# A minibinder at the edge of a cupin domain

The binder covered a stretch of β-strand and its neighboring loops on a cupin type-2 domain-containing protein from Betaproteobacteria. This surface mixed exposed backbone, charged side chains and small nonpolar patches, beside a pocket lined with histidines and arginines.

Target sequence: MTAPSFAQFKTTQLAQGFDEVLERPWAPNTVVGTHSHPFAVSALVVQGEMWLTVADDTRHLQAGDRFTLDRDVPHAERYGAEGATFWVARRNAA

Starting binder, 63 residues: GISEEEAQRIFLQIYNYMPSELQEKYRDVTKAKNYKEFLEKNYPEFMADYEKAKAEGKLKELD

Predicted structure:
Amino acid sequence: MTAPSFAQFKTTQLAQGFDEVLERPWAPNTVVGTHSHPFAVSALVVQGEMWLTVADDTRHLQAGDRFTLDRDVPHAERYGAEGATFWVARRNAA
Amino acid sequence: GISEEEAQRIFLQIYNYMPSELQEKYRDVTKAKNYKEFLEKNYPEFMADYEKAKAEGKLKELD
């Protein structure tokens, strides 16, 4: 199985009922403090690595890894020495 | 002057708020990694696109 393109990922996620799909490139060593948002996310890391912290639990994510966050869940992020990119599908509040 | 790393951060903090269709216009910059050169040559158009999207309510909140 070859990795999808962004266009294929976007088409698939929208067909599954997500509301929008975006690309998120992050610069090396970027730190994003704890925050939340009123939409759920489902994401695929496609390049580099990142660390996602939810409720004191930190996950190391690399290319090929996925993560989800329900709406309003507080989380924080750190991006690796070569940065990271993930593709994210959002499900807005109804 | 700004470094390439600083230029990357400036570019990405604008790019990441853009809707997907506007990101497609500028996606090649993330592949070529020519952030400093891009900003030096294209900053007015880049910011005009951003401001138009902002005025139209199309900017995206970060994840």

The binder's first helix lay along target residues Glu23 to Thr30, and its second helix reached target Phe6, Lys10 and Glu23. Its tail placed the terminal residue, Asp63, at the pocket.

Every verdict on binding was a prediction from a modelled interface; neither structures nor outcomes were measured. All mutations were in the binder, and each mutant was built from the running best and compared with it.

## The first helix, the tail and the connecting loops

Arg9 to Ile, together with Glu61 to Gln, improved the modelled interface. In the first helix, Arg9 had rested against target Ala27 and hydrogen-bonded to target Thr30 and the Pro28 backbone, whereas Ile9 only grazed Ala27. In the tail, Gln61 kept the backbone hydrogen bonds to target Arg24 and Arg90 and the contact with target Phe39, none of which required a negative side chain. Elsewhere, binder Ser20 gained contact with target Phe6, and binder Asp63 lost a backbone hydrogen bond to target His75. The contacts did not clearly explain the gain, and neither mutation could be credited alone. Both were carried forward.

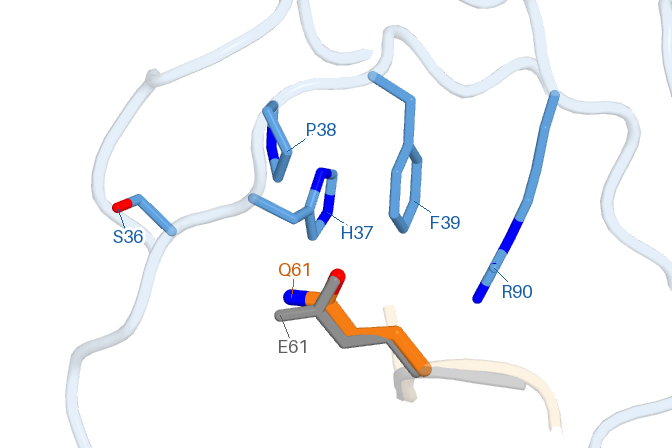
Glu61 to Gln, with the old side chain gray, the new one orange, and target Ser36, His37, Pro38, Phe39 and Arg90 blue. Dashes in these pictures mark polar contacts in a single prediction; some don't hold up in repeat predictions, and the text doesn't count them.

Pro19 to Tyr scored below the running best and was dropped. In the loop between the first two helices, proline had brushed target Leu22, while tyrosine found no lasting partner. Binder Tyr15 gained packing against target Glu23, but binder Gln8, Ser20 and Asp63 lost their packing against target Ala27, Phe6 and Phe86, respectively. These scattered losses suggested a shift in how this version of the binder sat.

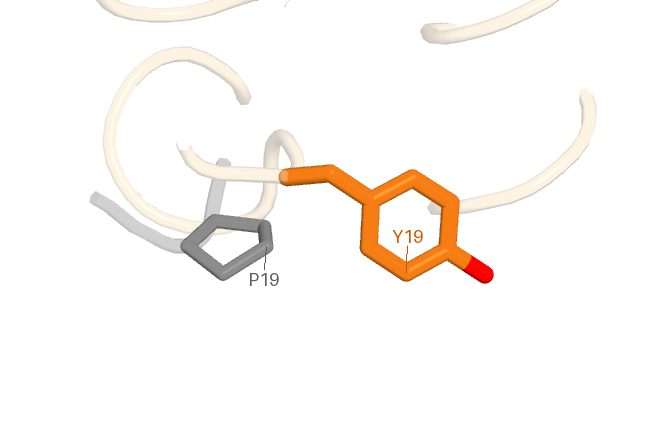
Pro19 to Tyr, with the old binder laid onto the new pose and no target residue near enough to draw.

Asn16 to Ala with Lys60 to Tyr made the binder far less likely to bind, by the model, and neither was kept. Asn16, in the first helix, had hydrogen-bonded to the backbone of target Pro25 and, through its own backbone, to target Arg24. Lys60, in the tail, had lain against target Leu22 and Glu20, forming a salt bridge with the latter. The mutant could not be placed reliably. Losing either the amide or the positive charge might have been responsible.

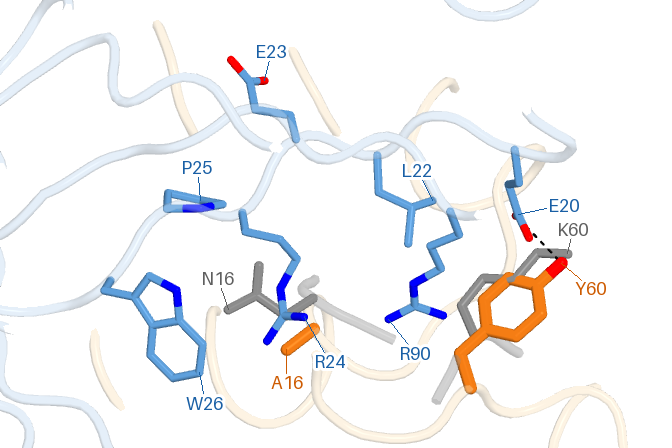
Asn16 to Ala and Lys60 to Tyr, with target residues including Glu20, Leu22, Arg24 and Pro25.

The calculation strongly disfavored Asn16 to Trp combined with Gln61 to Asp, leaving the running best unchanged. No dependable binding arrangement emerged. Tryptophan replaced the small amide bonded to target Pro25 with a bulky ring system, while aspartate shortened and charged the side chain beside target Phe39. This pair alone could not show which mattered.

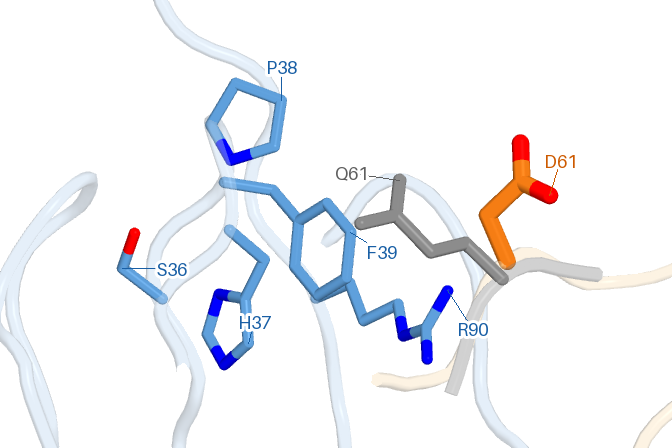
Gln61 to Asp, laid onto the earlier design's pose, with target Ser36 to Phe39 and Arg90.

Met18 to Leu underperformed in silico and was set aside. This loop methionine had made only glancing contact with target Leu22, yet the mutant's position on the target became uncertain. Branched leucine may have fitted the binder's own interior less well, but the interface contacts offered no explanation.

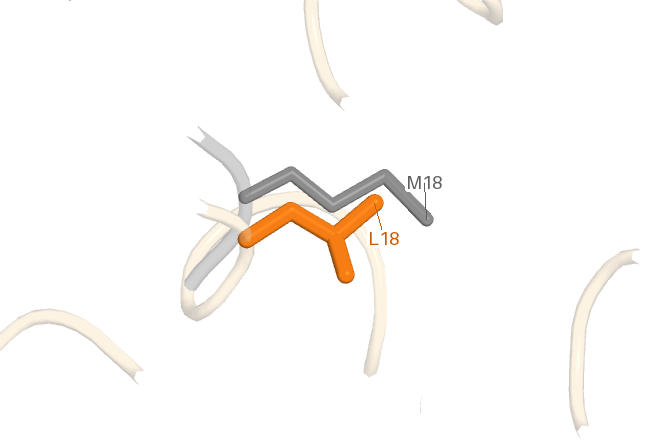
Met18 to Leu, with no target residue close enough to show.

With Leu12 to Tyr, the modelled interface deteriorated sharply, so leucine stayed. From the first helix it had nestled against target Pro25, Trp26 and Ala27, and the mutant had no convincing placement. That nonpolar patch probably suited a compact aliphatic side chain better than a long ring ending in a hydroxyl.

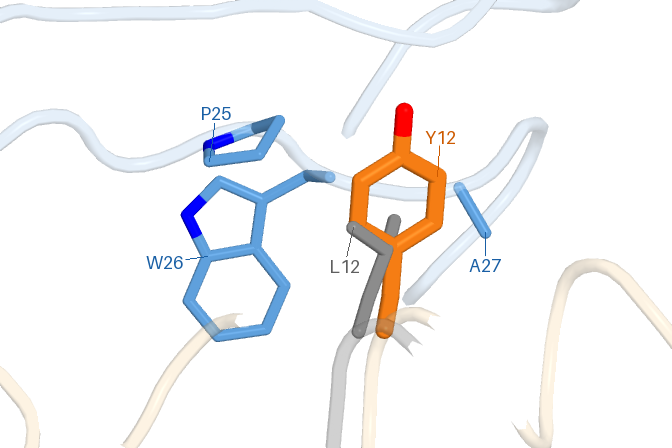
Leu12 to Tyr beside target Pro25, Trp26 and Ala27.

## In and around the second helix

Lys33 to Tyr scored far below the running best and was discarded. Lysine, in the loop after the second helix, had only skimmed target Gln47, and the tyrosine mutant could not be positioned with confidence. So faint a contact did not account for so large a decline.

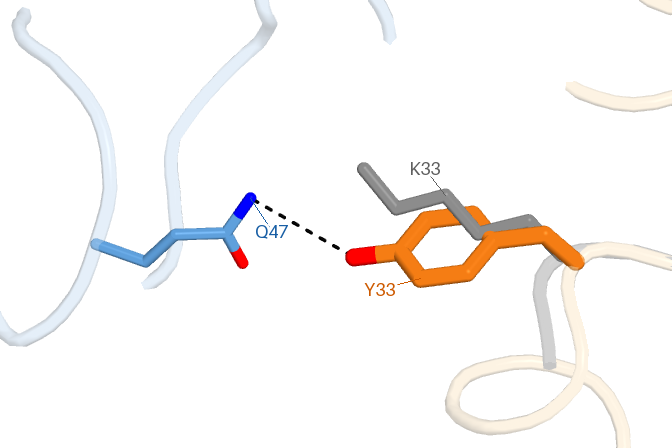
Lys33 to Tyr near target Gln47.

Asp28 to Gly was strongly favored by the calculation and joined the running best. Neither residue made a persistent target contact from this second-helix position, and the only change elsewhere was that binder Ser20 stopped packing against target Phe6. The contacts therefore left the gain unexplained. Glycine usually destabilizes helices, but here its flexibility, or the removal of a negative charge, may have helped the binder settle.

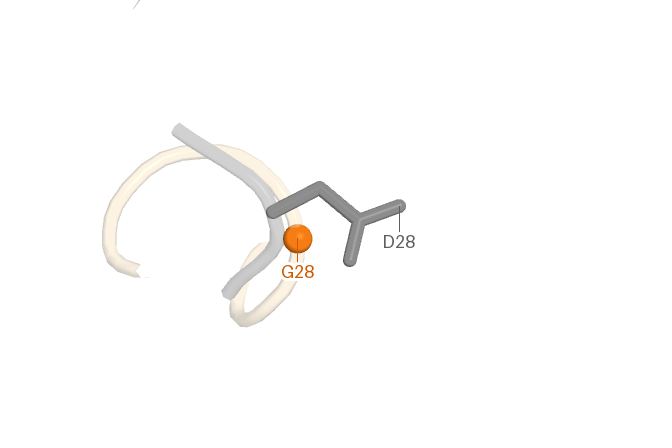
Asp28 to Gly, with no target residue within drawing distance.

## The pocket and the target's exposed strand

Ser20 to Met with Asp63 to Thr underperformed badly in silico and was not retained. Ser20, in the second helix, had hydrogen-bonded to target Lys10. Asp63 had formed salt bridges with target Arg24 and Arg90, bonded through its backbone to target His35, and packed against target Phe86 and Val88. The mutant yielded no trustworthy complex. Methionine lacked serine's hydroxyl and threonine lacked aspartate's charge, so either could have contributed.

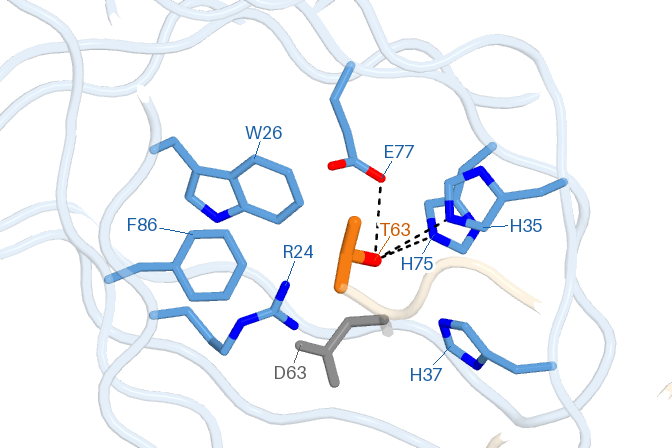
Asp63 to Thr among target Arg24, Trp26, His35, His37, His75, Glu77 and Phe86.

By the model, Tyr15 to His was much less likely to bind, and tyrosine remained. From the first helix, its ring had leaned on target Pro25 while it hydrogen-bonded to target Glu23. With histidine, the binding geometry was unresolved. The shorter side chain probably could not serve both partners at once.

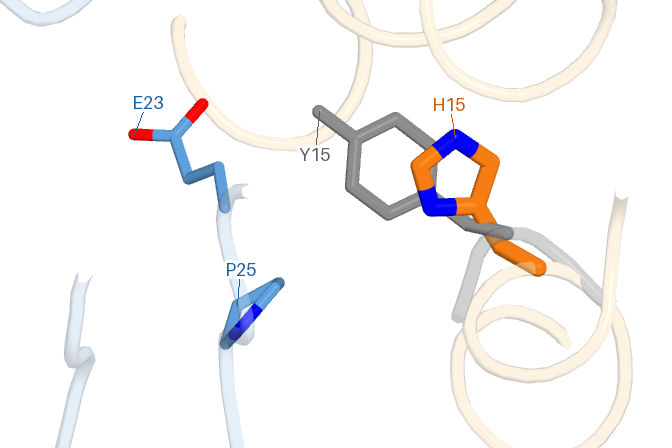
Tyr15 to His beside target Glu23 and Pro25.

Arg27 to His caused a large deterioration in the modelled interface and was rejected. Arginine had extended from the second helix to lie against target Phe6 and Glu23, forming a salt bridge with the glutamate. The mutant lacked a reliable placement. Histidine, shorter and mostly uncharged at neutral pH, presumably supplied neither the reach nor the charge.

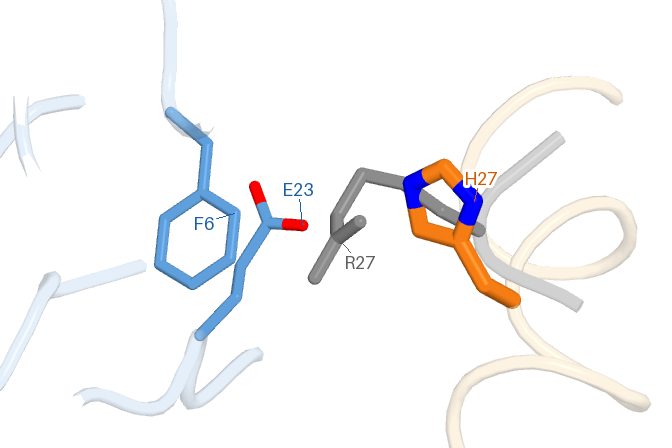
Arg27 to His beside target Phe6 and Glu23.

Pro19 to Tyr, now made in the binder carrying Gly28, outperformed the running best in silico and was adopted. Tyrosine merely brushed target Leu22, as proline had. The new interactions came from its neighbors: binder Ser20 hydrogen-bonded to the backbone of target Val21, and binder Glu21 formed a salt bridge with target Lys10. Removing proline's backbone constraint may have let the start of the second helix adjust. Only position 28 distinguished this mutant from the earlier Tyr19 mutant, suggesting that the mutation's value depended on the surrounding sequence.

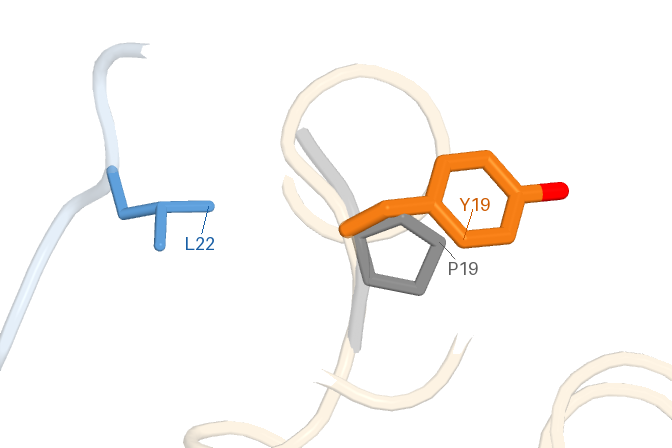
Pro19 to Tyr near target Leu22.

## The ends of the first helix and the tip of the tail

Gln8 to Met was heavily disfavored by the calculation and was left behind. Glutamine, early in the first helix, had rested on target Ala27, whereas the mutant had no well-defined position. Methionine could in principle have made similar contact, so that packing alone did not explain the result.

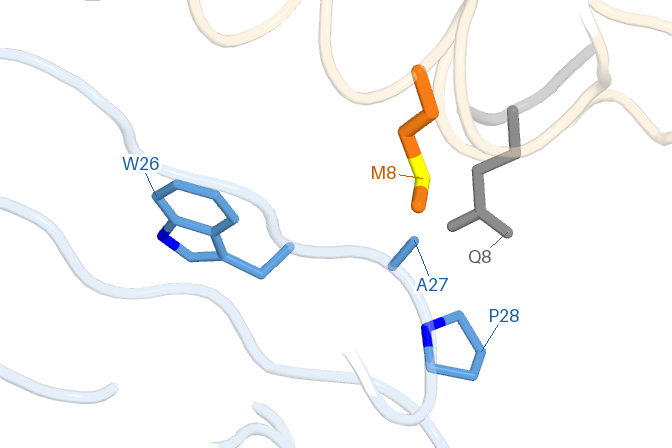
Gln8 to Met, laid onto the earlier design's pose, with target Trp26, Ala27 and Pro28.

Ile9 to Met with Asp63 to Gln scored far below the running best, and neither was carried forward. Position 9 still only grazed target Ala27. Gln63, however, simply lay against target His35. Gone were the salt bridges to target Arg24 and Arg90, the backbone hydrogen bond to His35, and the packing against target Arg24, Phe86 and Val88. Losing the side-chain charge beside the arginines was the likelier cause, although the mutations were not tested separately.

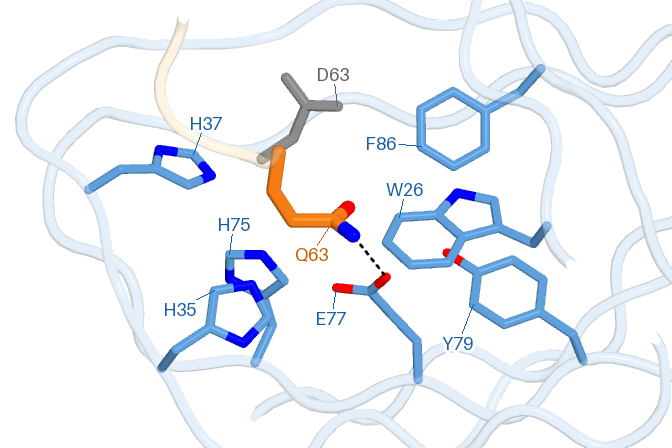
Asp63 to Gln among target Trp26, His35, His37, His75, Glu77, Tyr79 and Phe86.

The modelled interface deteriorated greatly with Gln61 to Pro, so glutamine was retained. Proline preserved the backbone hydrogen bonds to target Arg24 and Arg90 but gave up contact with target Phe39. Nearby, binder Asp63 lost its salt bridge to target Arg24, its backbone bond to target His35 and its packing against target Phe86. The rigid ring may have redirected the tail and unseated its tip.

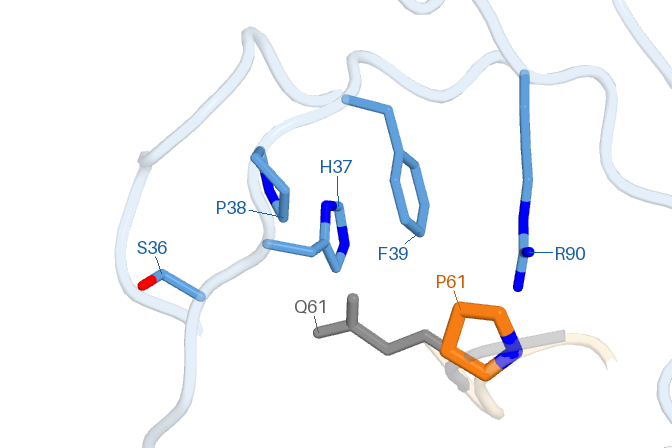
Gln61 to Pro with target Ser36, His37, Pro38, Phe39 and Arg90.

Asn16 to Trp, on its own, underperformed by a wide margin in silico and was not kept. Where asparagine had hydrogen-bonded to target Arg24 and Pro25, tryptophan gave no credible bound arrangement. It was thus damaging without the Asp61 that had accompanied it earlier. Taken with the mutant containing Ala16, this suggested that the target's exposed backbone suited a small polar partner.

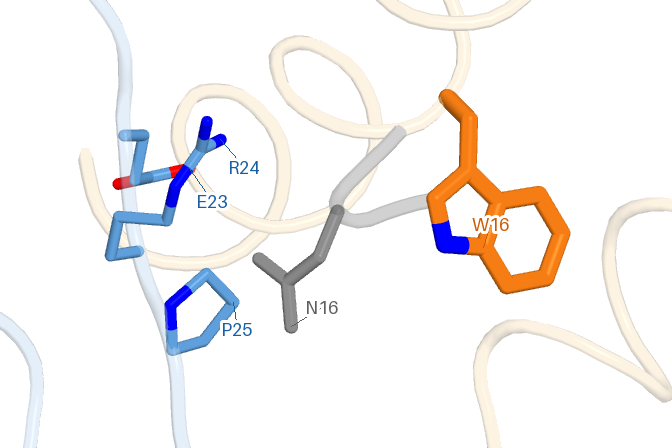
Asn16 to Trp, laid onto the earlier design's pose, with target Glu23, Arg24 and Pro25.

## The interface as a whole

The overall best design carried Arg9 to Ile, Pro19 to Tyr, Asp28 to Gly and Glu61 to Gln. By the model, it was far more likely to bind than the starting design, and its interface was predicted with confidence.

Final binder: GISEEEAQIIFLQIYNYMYSELQEKYRGVTKAKNYKEFLEKNYPEFMADYEKAKAEGKLKQLD

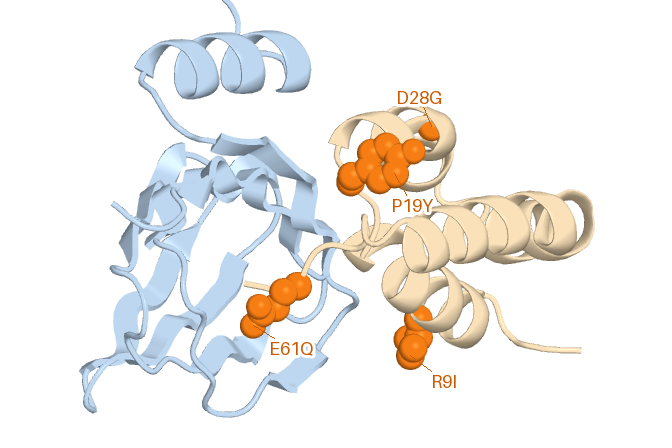
The whole final complex, with the target pale blue, the binder pale orange, and side chains that differ from the start as orange spheres.

Along the target's strand, the predictions favored a first helix with closely matched side chains: compact, nonpolar Leu12 against target Pro25 to Ala27, Tyr15 spanning target Glu23 and Pro25, and the small amide of Asn16 at the exposed backbone. They also preferred glutamine to methionine at binder position 8.

Around that center, they favored complementary charges, pairing binder Arg27 with target Glu23, binder Glu21 with target Lys10, binder Lys60 with target Glu20, and binder Asp63 with target Arg24 and Arg90. Of these binder residues, only Arg27 was mutated alone. Gln61 suited the tail, where it met target Phe39 and left the terminal aspartate seated.

The predictions argued against bulkier rings at binder positions 12 and 16, histidine at 15 or 27, proline at 61 and, less certainly, a neutral side chain at 63. Positions with little target contact also mattered: Leu18 and Tyr33 were disfavored in the binder, while Gly28 was favored, and Tyr19 was favored only once Gly28 was present.